# Mutations in a nanobody modelled against a NifU domain protein

The target is a NIF system FeS cluster assembly NifU N-terminal domain-containing protein from Verrucomicrobiota, possibly a single domain of it.

Target sequence: MTENSLHREIIELHAQNPHCKQKLEDFSRQGFFQSEKTGNQCDLQLLVVSGVITQVGYHLQGSALATAAASLLAIEIQGMNTADANRLAQHIVLYLMDSTDDSLPGDLCVYESIRRFPERFDCALLPWRTLLIALEE

Starting nanobody (VHH) sequence: QVQLQESGGGLVQAGGSLRLSCAASGNTRHIIRSGWYRQAPGKEREFVAGIEGDDTNYADSVKGRFTISRDNAKNTVYLQMNSLKPEDTAVYYCAAWNIVTGLDYWGQGTQVTVSS

Predicted starting complex, target first:
Amino acid sequence: MTENSLHREIIELHAQNPHCKQKLEDFSRQGFFQSEKTGNQCDLQLLVVSGVITQVGYHLQGSALATAAASLLAIEIQGMNTADANRLAQHIVLYLMDSTDDSLPGDLCVYESIRRFPERFDCALLPWRTLLIALEE
Amino acid sequence: QVQLQESGGGLVQAGGSLRLSCAASGNTRHIIRSGWYRQAPGKEREFVAGIEGDDTNYADSVKGRFTISRDNAKNTVYLQMNSLKPEDTAVYYCAAWNIVTGLDYWGQGTQVTVSS
Repeated sequence: MTENSLHREIIELHAQNPHCKQKLEDFSRQGFFQSEKTGNQCDLQLLVVSGVITQVGYHLQGSALATAAASLLAIEIQGMNTADANRLAQHIVLYLMDSTDDSLPGDLCVYESIRRFPERFDCALLPWRTLLIALEE
Repeated sequence: QVQLQESGGGLVQAGGSLRLSCAASGNTRHIIRSGWYRQAPGKEREFVAGIEGDDTNYADSVKGRFTISRDNAKNTVYLQMNSLKPEDTAVYYCAAWNIVTGLDYWGQGTQVTVSS
């Protein structure tokens, strides 16, 4: 299996079986972002306890890729403090927009393949941009 | 929306100094990159200096003479210009980049004129 085939399989799995695609009854942070380019939108809820993200919920109106991106985001940020989550979100945005060459944690390595397709960036970044808003003080 | 306002330009003799300011207002929360550009008459706009976090970078023509800095409390970016030369004469523009929206914002520009 090629690396691109593996990344595609990961994205498809997350699109079909998204983690944390739920509405939180109890949350302390919320963000909303709508892309001007596509009209796609994301609503993200976080429960933060003592500076640590303990629960994630989201609702998306967008593509299968945007859903996969939100699922991957949710896995990576659970258990993370808000400062580290903010740094990760900025890192992902810059990774695609500036082509930075830092390594990515876990299954976020799929962004290595997404980077080759600029037309996909809007969808792939939608939940990350929403996270940056949700983490505003 | 972000609005950028430059100030501090003017006429100065060669060898002199000026300090430019760029005050940002509006939703500045996600501005992570700021910089200065300049445009001399009949020339294309060129990069002068940039700042992102603690990292700074400069065009070769100004390195060692110009210093960019930022005061986060005032949402203001500065360009200290020392040892000015007539070839530094230009309109100087402030620019900022919002990481959430991906949009660039530009000021109106401030004239710097360096006389011999």

The site is mostly helical, comprising the target's Gln90, Val93, Leu94, Met97, Asp98, Leu125, Arg129, Leu132 and Ile133, with Phe33 on a strand and Glu36 and Glu136 in loops. All structures and effects described here are model predictions, plausible but untested.

Numbering is sequential along each chain. Mutated residues belong to the nanobody, and the partners they touch belong to the target. Each design is compared with its parent, the best design so far.

## Ile99Leu and Val100Ala

In the starting CDR3, Ile99 rests against Gln90, Val93 and Leu94, while Val100 contacts Phe33, Leu132 and Ile133 and forms a backbone hydrogen bond to Arg129. With leucine and alanine in their places, computed binding goes down sharply. No reliable pose emerges, but alanine probably leaves nonpolar space unfilled.

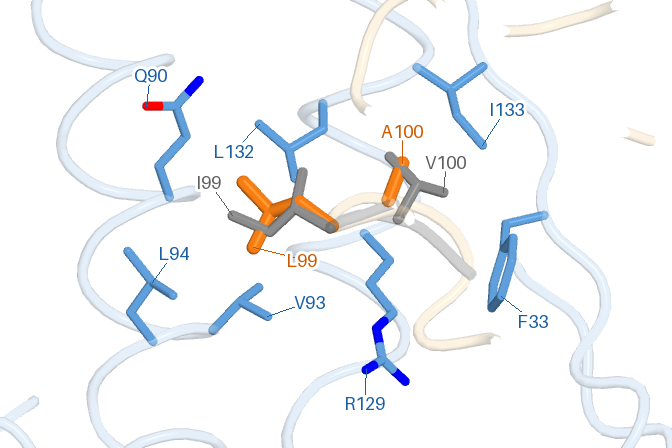
Ile99Leu and Val100Ala near the target's Leu94 and Leu132, with old side chains gray, new ones orange and target residues blue. Here and below, any dashes link polar atoms that lie close in one sampled model; the text goes by what most predictions agree on, which may be fewer bonds.

## Ile99Leu and Val100Thr

The same two nonpolar residues now become leucine and threonine. Predicted affinity is far lower, and the placement is again uncertain. Threonine has valine's shape but may bring an unwelcome hydroxyl, although the shared Leu99 could explain both losses.

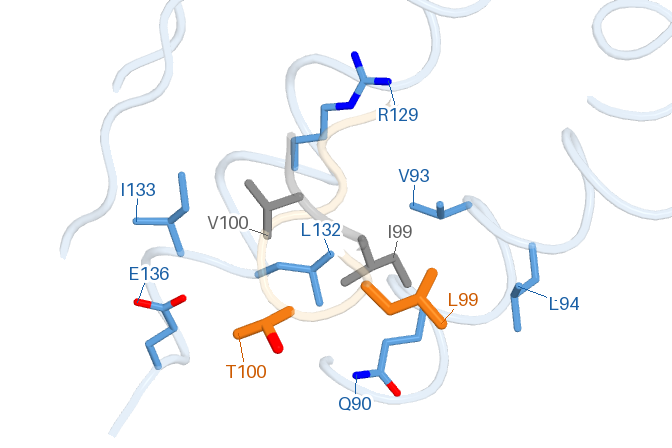
Ile99Leu and Val100Thr with the target's Val93, Leu94 and Ile133.

## Arg29His and Val100Phe

Histidine replaces CDR1 Arg29, which forms a salt bridge with Glu136, and phenylalanine replaces Val100 beside Leu132 and Ile133. Computed binding goes down steeply, leaving no dependable pose. The lost charge, the added bulk or both may be responsible.

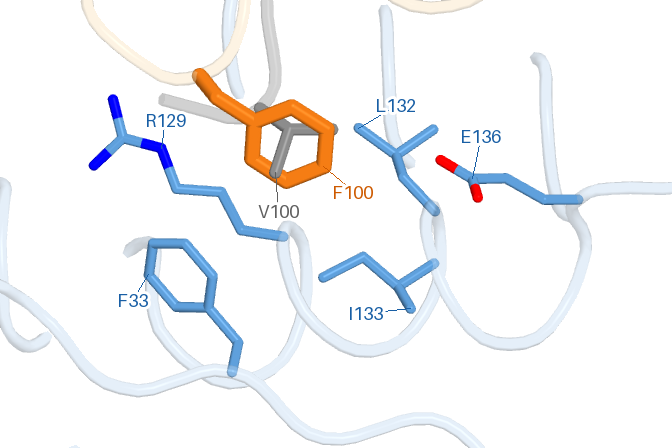
Val100Phe beside the target's Phe33, Leu132 and Ile133.

## Ile32Tyr and Asn98Asp

Ile32 in CDR1 touches Leu94, whereas the nanobody's Asn98 in CDR3 has no lasting partner. Changing them to tyrosine and aspartate gives higher predicted affinity, and this design becomes the parent. Tyr32 reaches both Gln90 and Leu94, while the aspartate makes no stable contact. The broader ring plausibly helps, though the two effects cannot be separated.

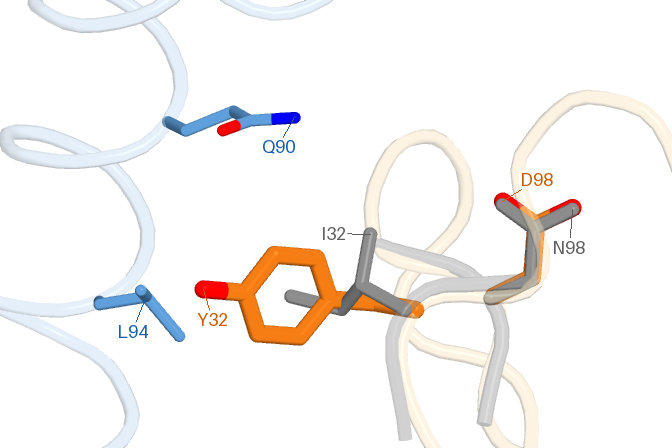
Ile32Tyr and Asn98Asp with the target's Gln90 and Leu94.

## Tyr32Val and Asn57Thr

Tyr32, lying against Gln90 and Leu94, becomes valine, and CDR2 Asn57, without a regular partner, becomes threonine. Computed binding goes down. Neither new residue holds a contact, suggesting that valine is too short to reach the helix.

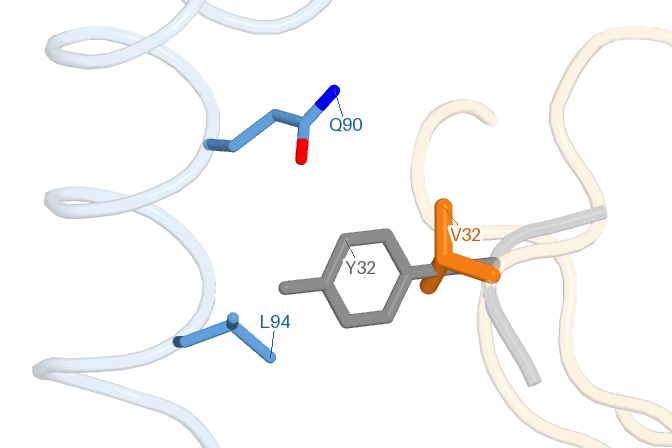
Tyr32Val near the target's Gln90 and Leu94.

## His30Ile and Arg33His

In CDR1, His30 contacts Leu132 and Glu136, hydrogen bonding to the latter, and Arg33 forms a salt bridge with the target's Asp98. Substituting isoleucine and histidine makes predicted affinity much lower. The model finds no convincing arrangement, perhaps because two polar interactions are removed together.

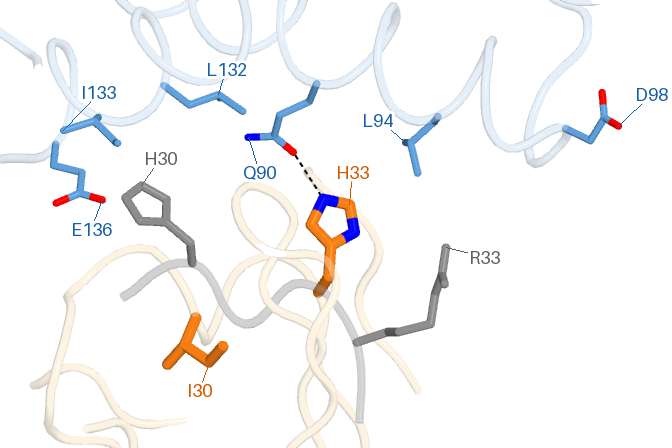
His30Ile and Arg33His with the target's Asp98, Leu132 and Glu136.

## Tyr32Ser and Trp97Phe

Tyr32 and CDR3 Trp97 both lean on Leu94, the tyrosine also meeting Gln90. With serine and phenylalanine instead, computed binding goes down greatly. The pose is unresolved, but two smaller side chains would probably cover Leu94 poorly.

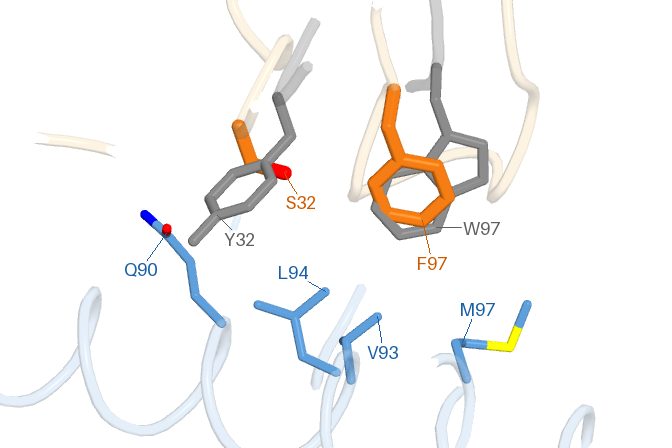
Tyr32Ser and Trp97Phe around the target's Gln90, Leu94 and Met97.

## Arg29Trp and Gly102Arg

Tryptophan replaces Arg29, the ionic partner of Glu136, and arginine replaces CDR3 Gly102, which only grazes Arg129. Predicted affinity is lower. Trp29 lies against Glu136 and Glu137 without a salt bridge. Arg102 contacts Met97 and Leu125 and pairs with Asp122, but sits near the positive Arg129. That repulsion or the lost bridge may outweigh the gains.

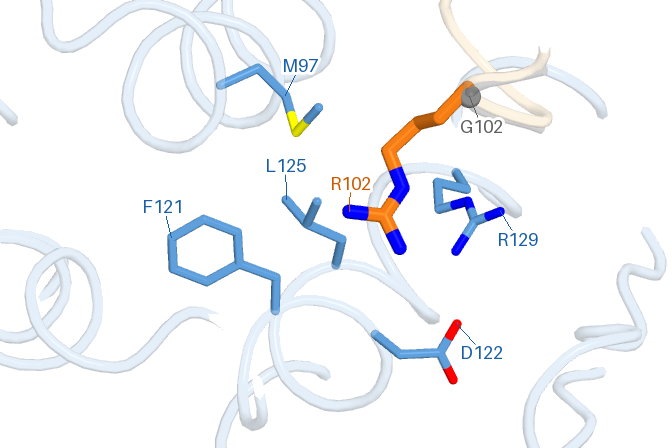
Gly102Arg among the target's Met97, Asp122, Leu125 and Arg129.

## Val100Tyr and Thr101Gln

Val100, set against Phe33, Leu132 and Ile133, becomes tyrosine, while Thr101, which brushes Phe33 and Arg129, becomes glutamine. Computed binding goes down heavily, with no trustworthy pose. As with phenylalanine, a ring may be too large for position 100.

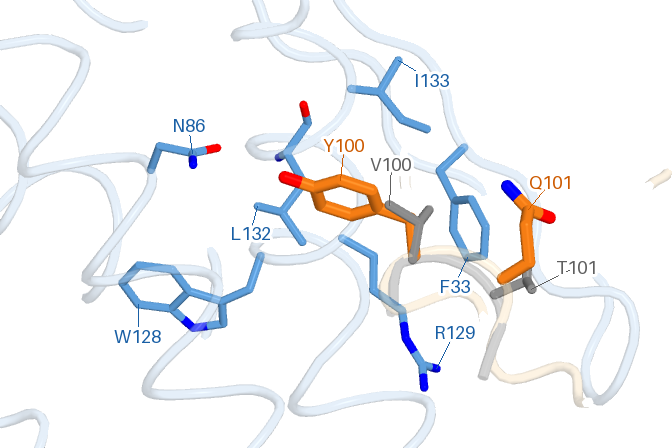
Val100Tyr and Thr101Gln laid onto the parent's pose, near the target's Phe33, Arg129 and Ile133.

## Gly102Leu

Gly102, with its marginal contact to Arg129, alone becomes leucine. Computed binding goes up, and the mutation is carried forward. Leu102 settles against Met97 and Arg129, and the nanobody's Ile99 gains contact with Leu132. Leucine probably covers nonpolar surface that glycine leaves bare, without introducing a repelling charge.

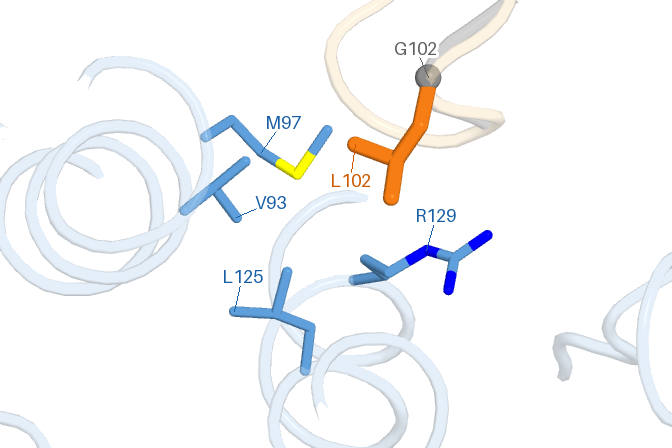
Gly102Leu beside the target's Met97 and Arg129.

## Tyr32Asn and Trp97Tyr

Asparagine replaces Tyr32, which contacts Gln90 and Leu94, and tyrosine replaces Trp97, which now covers Leu94 and Met97. The result is far lower predicted affinity. Asn32 hydrogen bonds to Gln90, but Tyr97 only skims Leu94 and Met97. The new bond apparently cannot make up for the lost packing.

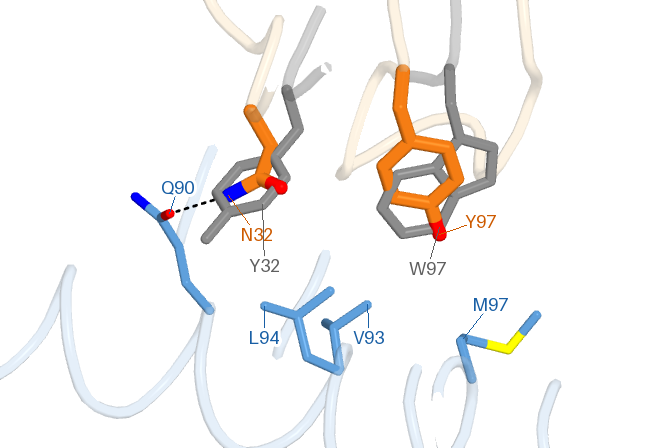
Tyr32Asn and Trp97Tyr with the target's Gln90, Leu94 and Met97.

## Thr101Arg

In this parent, Thr101 makes a backbone hydrogen bond to Arg129. Arginine here leaves computed binding essentially unchanged and is not retained. It touches Phe33 and Arg129 only lightly, so this side chain seems to contribute little.

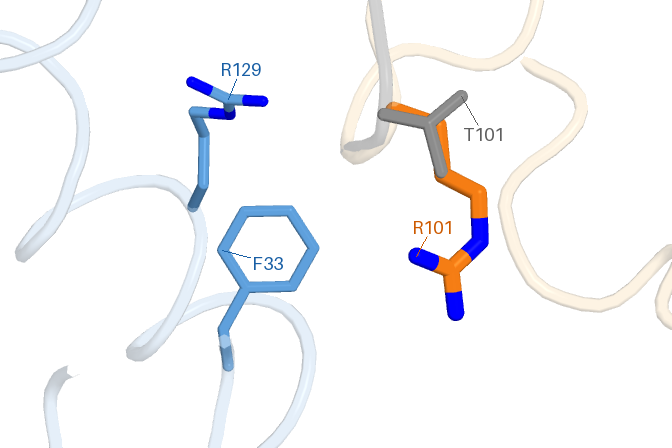
Thr101Arg near the target's Phe33 and Arg129.

## His30Phe and Asp55Arg

His30, which contacts Leu132 and hydrogen bonds to Glu136, becomes phenylalanine, and CDR2 Asp55, without a steady partner, becomes arginine. Predicted affinity is higher, making this the new parent. Phe30 gives up the hydrogen bond but spans Leu132, Ile133 and Glu136, while Arg55 finds no lasting contact. Wider nonpolar packing is a likely cause, although the charge reversal may contribute.

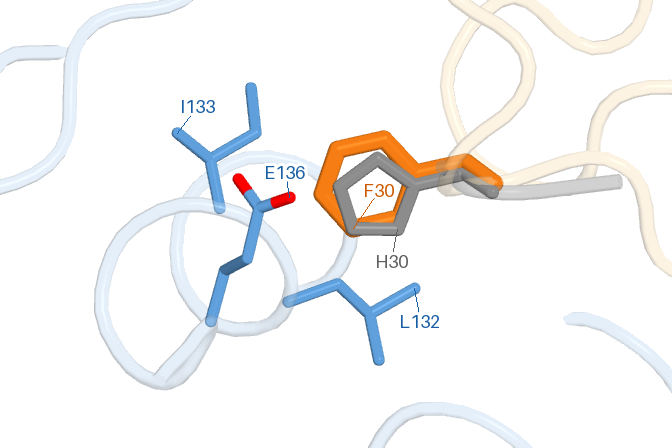
His30Phe against the target's Leu132, Ile133 and Glu136.

## Tyr32Phe

Tyr32, now resting on Leu94 alone, loses its hydroxyl. Predicted affinity is about the same, and the parent keeps tyrosine. Phe32 contacts Gln90 and Leu94, suggesting that the ring matters more than the hydroxyl.

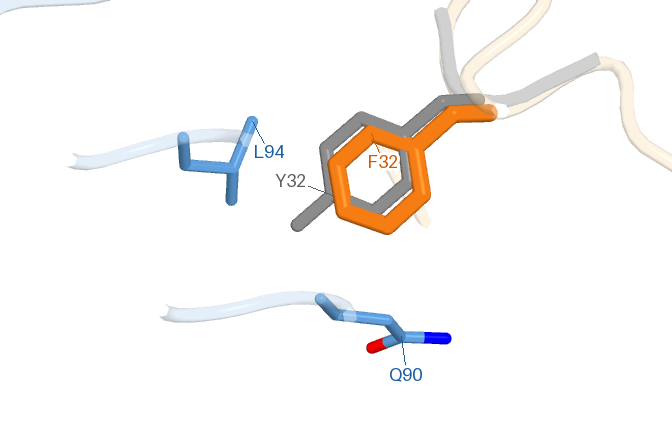
Tyr32Phe with the target's Gln90 and Leu94.

## Ile99Thr and Leu102Ala

Ile99 sits against Gln90, Val93 and Leu132, and Leu102 against Met97 and Arg129. When they become threonine and alanine, computed binding goes down sharply. No credible pose remains, probably because both mutations strip nonpolar bulk from CDR3.

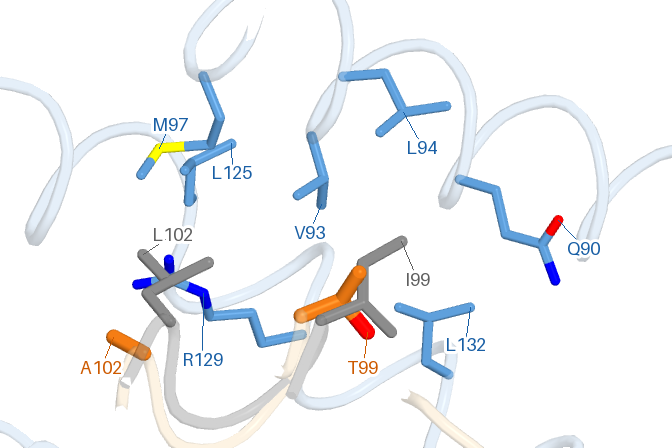
Ile99Thr and Leu102Ala near the target's Val93, Met97 and Leu132.

## Phe30Ile

Isoleucine alone replaces Phe30, which covers Leu132, Ile133 and Glu136. Predicted affinity is much lower. Ile30 holds no contact, and neighboring Arg29 loses its packing against Glu136. Hydrophobicity thus seems insufficient here without the reach and flat shape of a ring.

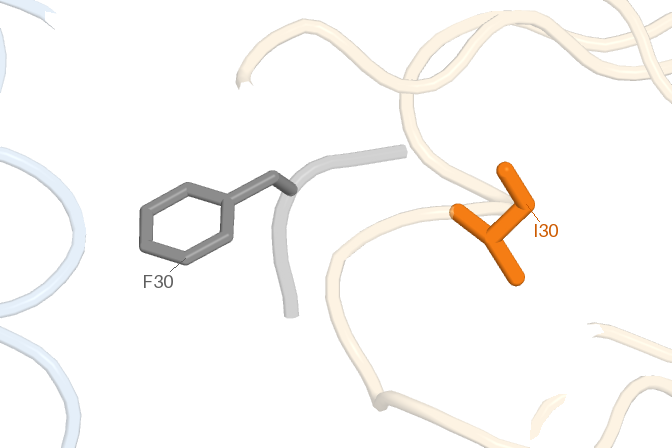
Phe30Ile with the parent laid onto the new pose, no target residue being close enough to draw.

## Ile99Leu and Leu102Gln

Ile99, next to Gln90, Val93 and Leu132, becomes leucine, and Leu102, against Met97 and Arg129, becomes glutamine. Computed binding goes down a long way. Leu99 keeps those partners and adds Leu94, while Gln102 retains only Met97. The contacts hardly explain so large a loss. Glutamine's polarity may hurt, but every design containing Leu99 fares badly.

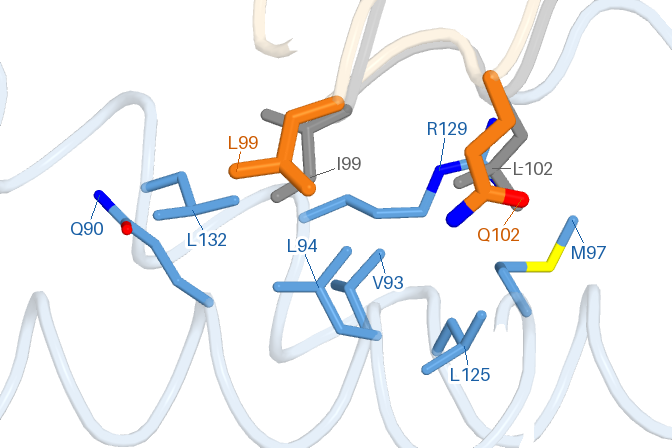
Ile99Leu and Leu102Gln among the target's Val93, Leu94, Met97 and Arg129.

## Phe30Tyr and Tyr32Pro

Phe30, on Leu132, Ile133 and Glu136, becomes tyrosine, and Tyr32, on Leu94, becomes proline. Predicted affinity is far lower. Tyr30 hydrogen bonds to Asn86 and the Leu132 backbone but leaves Ile133, and Pro32 scarcely reaches Leu94. Arg29 trades its Glu136 salt bridge for a hydrogen bond to the Leu135 backbone, Val100 loses Phe33, and Leu102 loses Met97. Proline may distort CDR1, or the added hydroxyl may shift the nanobody.

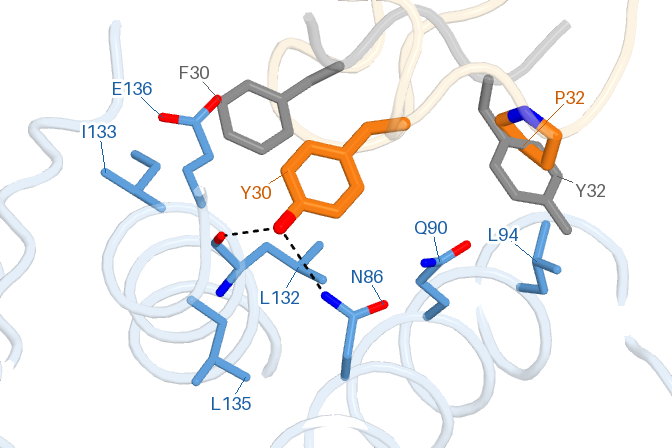
Phe30Tyr and Tyr32Pro with the target's Asn86, Leu94, Leu132 and Glu136.

## The resulting nanobody

The best design carries His30Phe, Ile32Tyr, Asp55Arg, Asn98Asp and Gly102Leu. Its predicted affinity is far higher than at the start, and its interface is modelled with confidence.

Final sequence: QVQLQESGGGLVQAGGSLRLSCAASGNTRFIYRSGWYRQAPGKEREFVAGIEGDRTNYADSVKGRFTISRDNAKNTVYLQMNSLKPEDTAVYYCAAWDIVTLLDYWGQGTQVTVSS

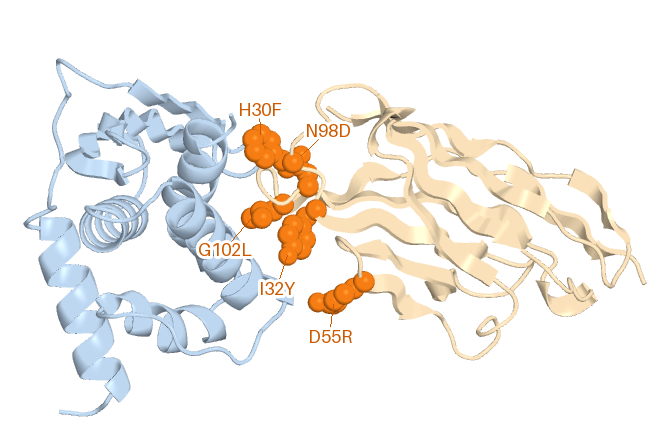
The final complex, with the target pale blue, the nanobody pale orange and side chains that differ from the start as orange spheres.

## What this target wants from a binder

The predictions favor nonpolar packing from CDR1 and CDR3, flanked by salt bridges from the nanobody's Arg29 and Arg33 to the target's Glu136 and Asp98. In CDR1, they favor phenylalanine at position 30 over the target's Leu132 and Ile133, and tyrosine or phenylalanine at 32 over its Leu94. In CDR3, leucine at 102 suits the target's Met97 and Arg129, while 101 tolerates threonine or arginine.

The large ring of Trp97 and the branched side chains of Ile99 and Val100 appear worth preserving, as do both CDR1 arginines, though each is only ever changed alongside another residue. The predictions argue against isoleucine at 30 and, less directly, against small residues or proline at 32, rings at 100, a positive charge at 102, and trading nonpolar packing for hydrogen bonds.